Client: The target is a DUF4180 domain-containing protein from Leptolinea.

Target sequence: MEYNIIELGNKRILECLPDGGIISCENDTLDLVGLCGGEQTEIVLLYHTNLHPDFYDLKTGLAGKVMLKLTNYQIRLAAVIPAKLVGTGRFYEMVIETNRRNDFRVYSTRDEALQWIGKL

Starting binder sequence: NEEELSPEERRERMREYFKKFKNKIKKAANPKDLERFLGLVAFAARRSGVELSERNKEKMEELKKKIRKAKEDNISELAKEILDFFKEIIEEQ

Predicted structure:
Amino acid sequence: MEYNIIELGNKRILECLPDGGIISCENDTLDLVGLCGGEQTEIVLLYHTNLHPDFYDLKTGLAGKVMLKLTNYQIRLAAVIPAKLVGTGRFYEMVIETNRRNDFRVYSTRDEALQWIGKL
Amino acid sequence: NEEELSPEERRERMREYFKKFKNKIKKAANPKDLERFLGLVAFAARRSGVELSERNKEKMEELKKKIRKAKEDNISELAKEILDFFKEIIEEQ
Repeated sequence: MEYNIIELGNKRILECLPDGGIISCENDTLDLVGLCGGEQTEIVLLYHTNLHPDFYDLKTGLAGKVMLKLTNYQIRLAAVIPAKLVGTGRFYEMVIETNRRNDFRVYSTRDEALQWIGKL
Repeated sequence: NEEELSPEERRERMREYFKKFKNKIKKAANPKDLERFLGLVAFAARRSGVELSERNKEKMEELKKKIRKAKEDNISELAKEILDFFKEIIEEQ
């Protein structure tokens, strides 16, 4: 996973590059955990291009496994995903629920995601 | 950072992380894997409430330098060094 470190106020954020790599399985989340450990942060910002298409199909279990793993390691995730990809089905319903929490949220733009991170 | 955990409780948390991460560390395939997996050691120490000794900090920097210079024939050896370092931190608790 290729990434930048950005500073927002007193918060240190691991921003995955949009073409920096793809999370395809639960074990790939350990790569993010390792990068967070090395960079001394617990906040990840990533893009829809960093997520395998199975993430959007809740029947595969990929989204659930990834989110549970990150929550267990107390890493907060902001995902920038266009509304068209979020859709209106089961994935959309999951996004509505997770956007009420402070461990994983989905936004349409980078600026919206950063505004949420700034309030943490 | 400062938890009210006993040294044995800190050691047990480190052992749990070692168990979770050791197989992934063993399977390192390239220098970027090694960098991330050394990051898992730092993560585990922080989450376990472990303060790295000056010796541990020096070893961490030594490993970072070796990883920057790593070539294909060094990957398995450096992965073992990372695992040994993880165990060393545990034993020092």

Consultant: All structures and binding effects here are computed predictions, not laboratory measurements.

Client: The first design has Phe21→Arg and Arg47→Lys. The binder's Phe21 rests on the target's Leu30 and Tyr73, and its Arg47 hydrogen-bonds to the target's Gln74. Gain, loss or no change?

Consultant: A large predicted loss, with no reliable placement on the target. A charged arginine probably suits that hydrophobic patch poorly, though either mutation could be responsible.

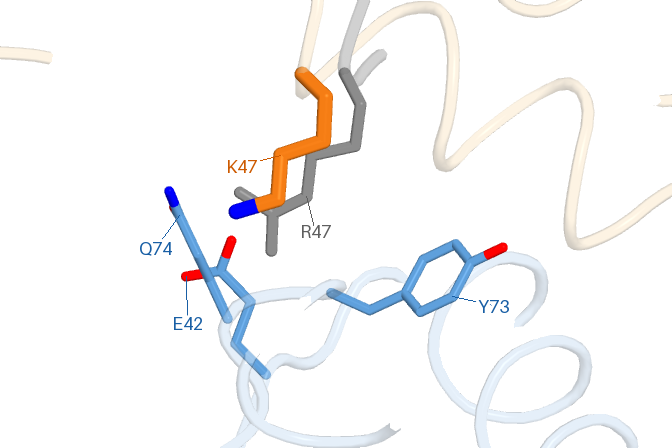
Arg47→Lys near the target's Glu42, Tyr73 and Gln74, with the old side chain gray, the new one orange and target residues blue. Dashes in these pictures mark polar contacts in a single prediction; a bond that most other predictions lack is treated as absent in the text.

Client: How does Tyr17→His with Lys32→Asn rank against the parent sequence? Tyr17 lies against the target's Tyr73, and Lys32 forms a salt bridge with the target's Glu2.

Consultant: Far below it, and no convincing complex is predicted. Shrinking the ring and removing the charge may both cost contacts.

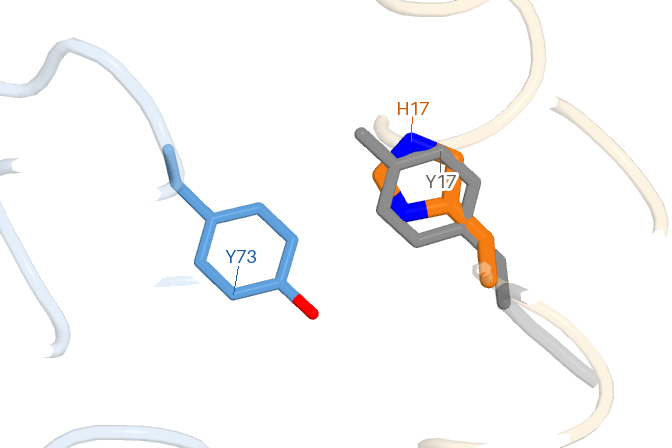
Tyr17→His beside the target's Tyr73.

Client: Take Phe43→Ala with Arg47→Lys. In the binder's second helix, Phe43 presses on the target's Val33 and Tyr73, and Arg47 reaches the target's Gln74. Is binding increased, decreased or unchanged?

Consultant: Increased, in the prediction, so this becomes the parent sequence. Ala43 only grazes the target's Val33, Gly37 and Tyr73, while Lys47 hydrogen-bonds to its Asn72 backbone. The binder's Leu40 gains contact with the target's Leu30, though Phe21 loses Tyr73. Less bulk may let the helix settle better, but the mutations share the credit.

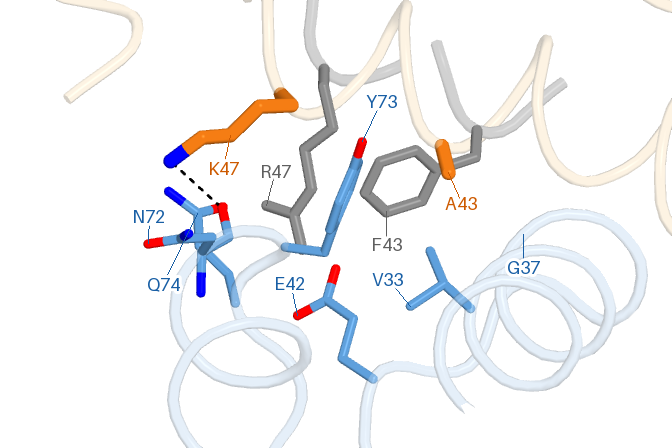
Phe43→Ala and Arg47→Lys near the target's Val33, Gly37, Asn72 and Tyr73.

Client: Where does Arg46→Phe with Lys47→Tyr land? Arg46 pairs with the target's Glu42 and hydrogen-bonds to its Gln74 and Tyr73 backbone; Lys47 bonds to its Asn72 backbone.

Consultant: Far below the parent sequence in predicted binding, without a dependable pose. Aromatic rings cannot replace the salt bridge and probably fit this polar edge badly.

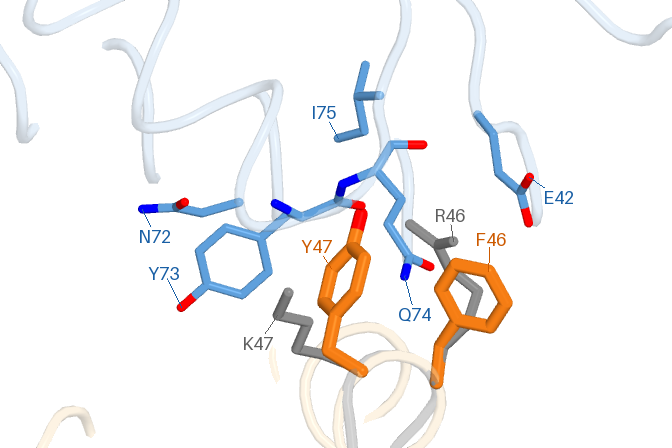
Arg46→Phe and Lys47→Tyr, laid onto the earlier pose, near the target's Glu42, Asn72, Tyr73 and Gln74.

Client: Arg55, in the binder's third helix, makes no lasting target contact. Gain, loss or no change from Arg55→Lys?

Consultant: Essentially no predicted change, so the parent sequence stays. Lysine keeps the charge and likewise makes no lasting contact.

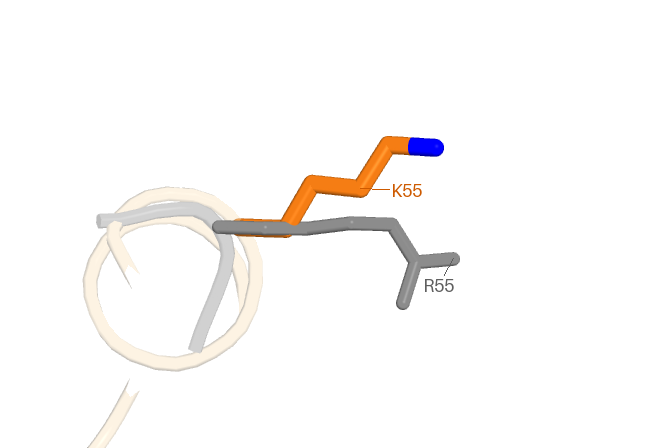
Arg55→Lys, with no target residue close enough to draw.

Client: How should Lys32→His with Leu40→Tyr rank? Lys32 now just brushes the target's Glu2, while Leu40 sits on its Leu30, Val33 and Gly34.

Consultant: Far below the parent sequence, with no credible docking predicted. Tyrosine may be too large to lie against the target's helix, although the histidine could contribute.

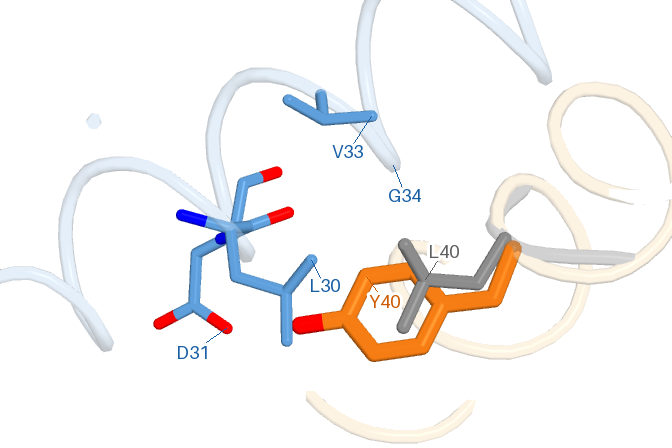
Leu40→Tyr, laid onto the earlier pose, by the target's Leu30, Val33 and Gly34.

Client: Then classify Leu40→Phe alone, starting from those same leucine contacts.

Consultant: Predicted binding is sharply decreased, and the binder finds no settled position. Hydrophobicity is apparently not enough: a rigid ring probably cannot fit where leucine does.

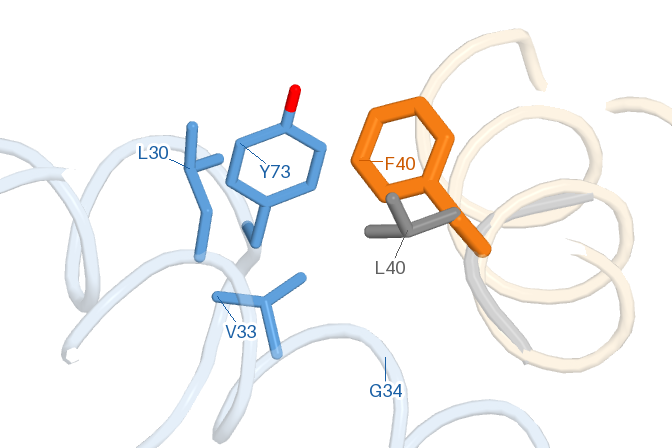
Leu40→Phe among the target's Leu30, Val33, Gly34 and Tyr73.

Client: Where does Glu2→Gln with Arg36→Tyr land? The binder's Glu2, in a loop, skims the target's Gln74. Arg36 lies on the target's Asp31 and Leu35, forming a salt bridge with the aspartate.

Consultant: Far below the parent sequence, and the modelled placement is unreliable. The ring's bulk or the lost charge could matter, and the glutamine cannot be excluded.

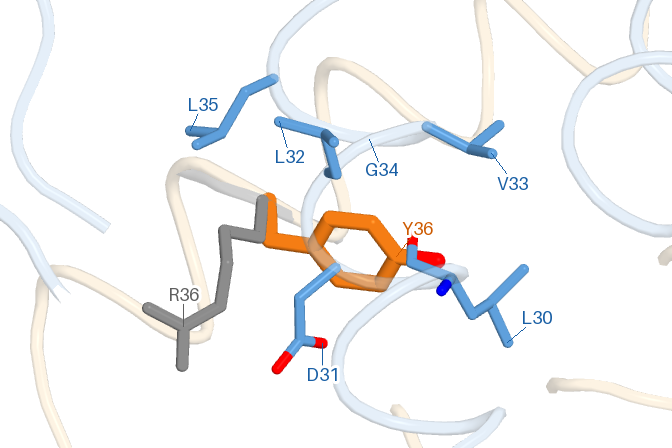
Arg36→Tyr, laid onto the earlier pose, near the target's Asp31, Gly34 and Leu35.

Client: Leu40→Ile keeps the size of the side chain covering the target's Leu30, Val33 and Gly34. Gain, loss or no change?

Consultant: A large predicted loss, leaving no trustworthy pose. Isoleucine branches nearer the backbone and favors helices less. Together with the phenylalanine result, that suggests this site needs leucine's particular shape.

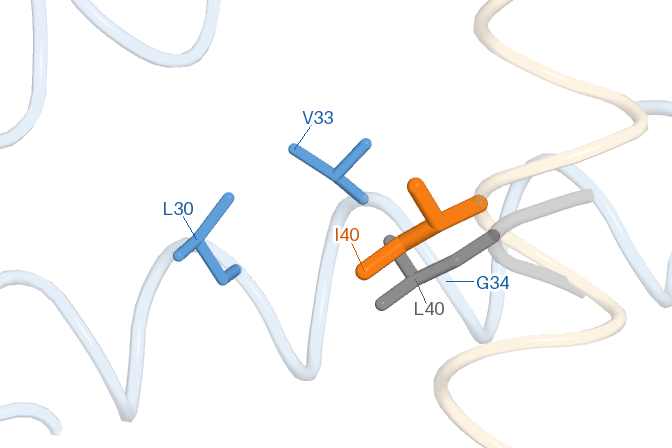
Leu40→Ile against the target's Leu30, Val33 and Gly34.

Client: How does Gly39→Asn with Leu40→Thr rank? Gly39 lightly touches the target's Gly34, Gly37 and Gly38, next to Leu40's hydrophobic patch.

Consultant: Far below the parent sequence in the prediction. The binder docks differently, with Asn39 on the target's Val33 and Thr40 hydrogen-bonded to its Gly34 and Gly38 backbones. Those bonds apparently cannot make up for the original close fit.

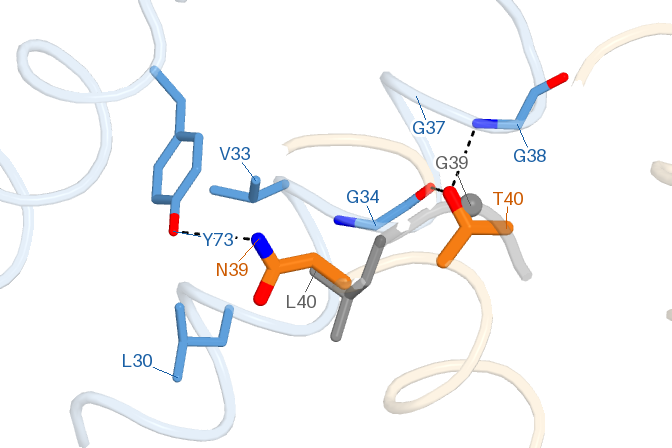
Gly39→Asn and Leu40→Thr near the target's Val33, Gly34 and Gly38.

Client: Classify Phe18→Tyr with Glu35→Lys. Phe18, in the binder's first helix, has no persistent target contact, and Glu35 sits near the target's similarly charged Glu39.

Consultant: Predicted binding is greatly decreased, with no well-defined complex. The contacts don't explain this, since removing a repulsion would be expected to help.

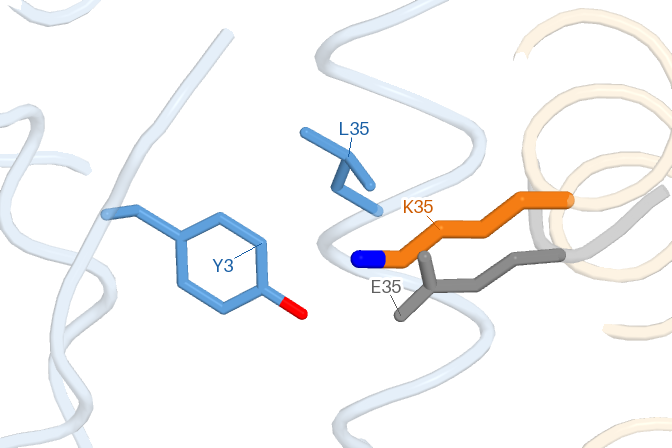
Glu35→Lys near the target's Tyr3 and Leu35.

Client: Where does Glu2→Pro with Lys47→Ser land? The binder's Glu2 hardly reaches the target's Gln74, and Lys47 bonds to the target's Asn72 backbone.

Consultant: Above the parent sequence in predicted binding, and both mutations carry forward. Pro2 rests on the target's Gln74, while Ser47 keeps the Asn72 bond and lies against Tyr73. The binder's Lys20 no longer sits close to the target's like-charged Lys69, though Lys24 loses its salt bridge to the target's Asp31. Compact residues may fit this edge more snugly, but neither can be credited alone.

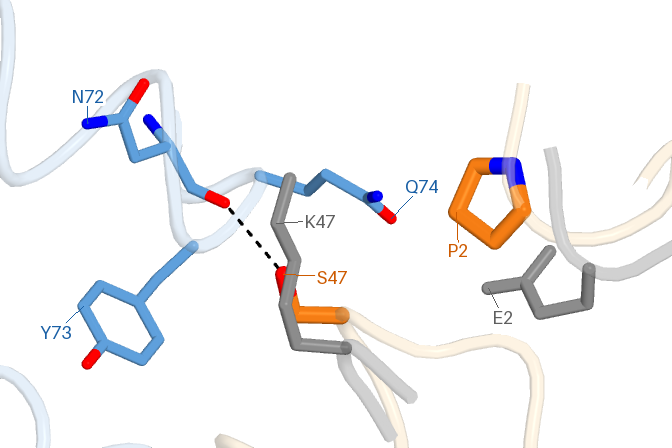
Glu2→Pro and Lys47→Ser by the target's Asn72, Tyr73 and Gln74.

Client: Ala43 now rests on the target's Tyr73. Gain, loss or no change from the reversal Ala43→Phe?

Consultant: A large predicted loss. The ring contacts the target's Val33 and Tyr73, and the Lys24 salt bridge returns. But the binder's Leu40, Ala42 and Arg46 lose their packing on the target's Leu30, Gly37 and Glu42, respectively. Phenylalanine seems to prop the helix away, and this single mutation supports alanine's part in the earlier gain.

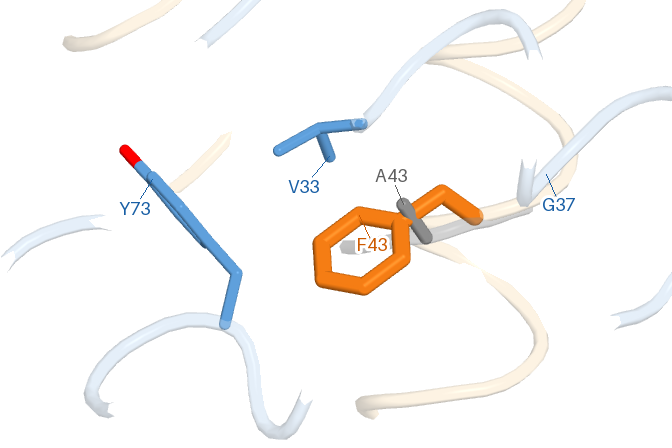
Ala43→Phe facing the target's Val33, Gly37 and Tyr73.

Client: How should Gly39→Arg with Ser47→Tyr rank? Gly39 skims the target's Gly34, Gly37 and Gly38, and Ser47 meets its Asn72 and Tyr73.

Consultant: Far below the parent sequence, in a different predicted pose. Arg39 contacts the target's Leu30 and hydrogen-bonds to its Tyr73, while Tyr47 moves to its Met1, Asp31 and Leu35. The original arrangement probably lacks room for one or both large side chains.

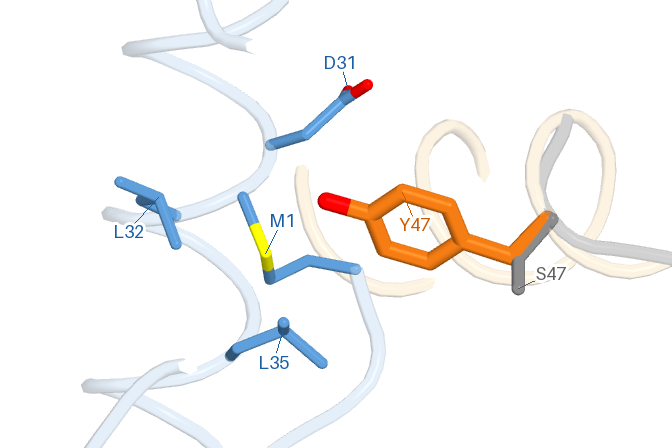
Ser47→Tyr, with the old binder laid onto the new pose, near the target's Met1, Asp31 and Leu35.

Client: Classify Ala43→Ser with Ala44→Leu. Ala43 lies on the target's Tyr73, which Ala44 only brushes.

Consultant: Decreased in the prediction, though less severely than in the other losses. Ser43 hydrogen-bonds to the target's Val33 and Gly37 backbones, and Leu44 leans on its Tyr73. However, the binder's Leu40 loses the target's Gly34, and Ser47 loses its Asn72 bond. The new contacts may pull the helix out of place.

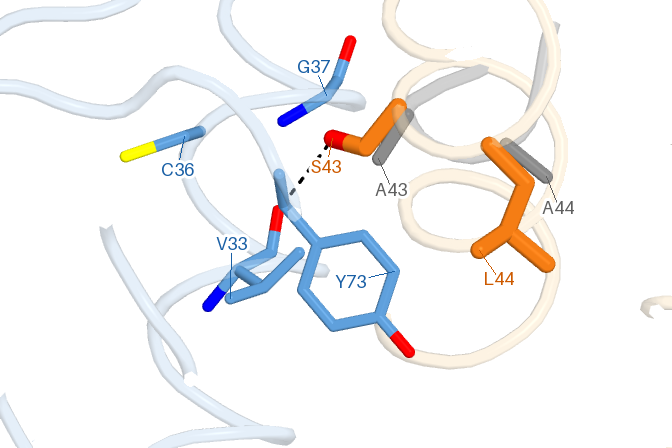
Ala43→Ser and Ala44→Leu near the target's Val33, Gly37 and Tyr73.

Client: Where does Arg46→Glu with Ser47→Thr land? Arg46 has its salt bridge to the target's Glu42, and Ser47 its bond to the target's Asn72 backbone.

Consultant: Far below the parent sequence, with no persuasive binding mode predicted. Glutamate facing glutamate probably turns attraction into repulsion, though threonine's extra methyl could also interfere.

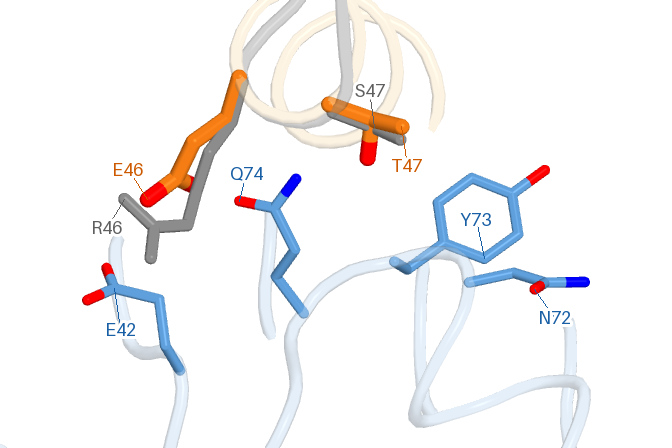
Arg46→Glu and Ser47→Thr, laid onto the earlier pose, by the target's Glu42, Asn72 and Tyr73.

Client: Gain, loss or no change from Arg36→Val? Arg36 lies against the target's Asp31 and forms a salt bridge with it.

Consultant: A predicted gain, giving a new parent sequence. Val36 gives up the salt bridge but nestles against the target's Asp31 and Leu35. A compact hydrophobic group seems to suit this spot. That makes bulk a likelier problem than lost charge for the earlier tyrosine.

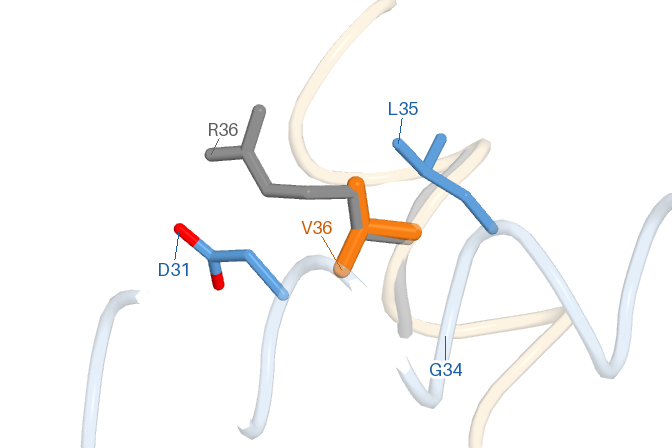
Arg36→Val against the target's Asp31, Gly34 and Leu35.

Client: How does Pro31→Ala with Glu35→Lys rank? Pro31, in the second helix, makes no sustained target contact, and Glu35 just grazes the target's Tyr3 and Leu35.

Consultant: Above the parent sequence in predicted binding, so both are kept. Ala31 still makes no sustained contact, while Lys35 hydrogen-bonds to the target's Tyr3 and lies along its Leu35. Those contacts plausibly help, but alanine might also alter the helix. The earlier loss with Lys35 may therefore reflect Phe18→Tyr or the different parent sequence.

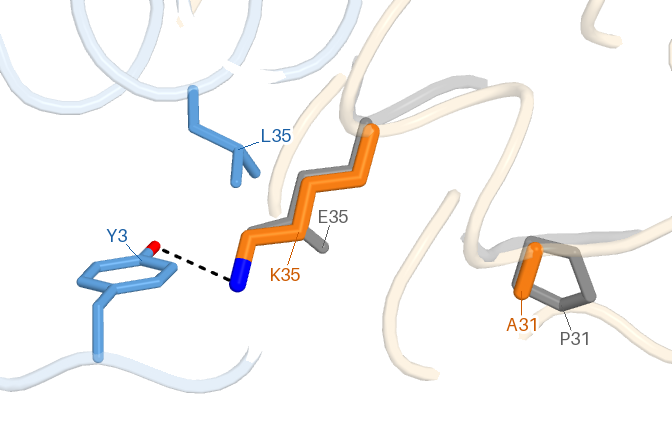
Pro31→Ala and Glu35→Lys, with the target's Tyr3 and Leu35.

Client: Which design is best overall?

Consultant: That one, carrying Glu2→Pro, Pro31→Ala, Glu35→Lys, Arg36→Val, Phe43→Ala and Arg47→Ser. It is predicted to bind far better than the start, with a confidently modelled interface.

Final binder sequence: NPEELSPEERRERMREYFKKFKNKIKKAANAKDLKVFLGLVAAAARSSGVELSERNKEKMEELKKKIRKAKEDNISELAKEILDFFKEIIEEQ

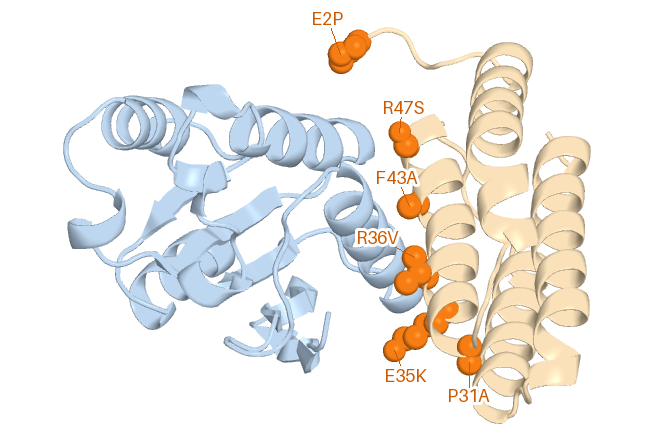
The final complex, with the target pale blue, the binder pale orange and side chains that differ from the start as orange spheres.

Client: What does this target want from a binder?

Consultant: The predictions favor a helix lying close against the target's helix from Leu30 to Gly38, and against its Tyr73. The binder's position 40 needs leucine's shape, position 43 favors alanine over a ring, and position 36 favors compact valine. Gly39 and Ala42 are probably best left small. From the first helix, the binder's Tyr17 and Phe21 cover the target's Tyr73 and Leu30.

Around that core, the favored design pairs Lys32 with the target's Glu2 and Arg46 with its Glu42. The binder's Lys24, Lys35, Ser47 and Lys64 hydrogen-bond to the target's Asn27, Tyr3, Asn72 backbone and Gly38 backbone, respectively.

The predictions argue against aromatic rings at binder positions 40 and 43, and against isoleucine at 40. Less certainly, because the mutations came in pairs, they disfavor rings at 36, 46 and 47, larger residues at 39, and an acid at 46. New hydrogen bonds do not appear to pay when they disturb the close fit of the helices.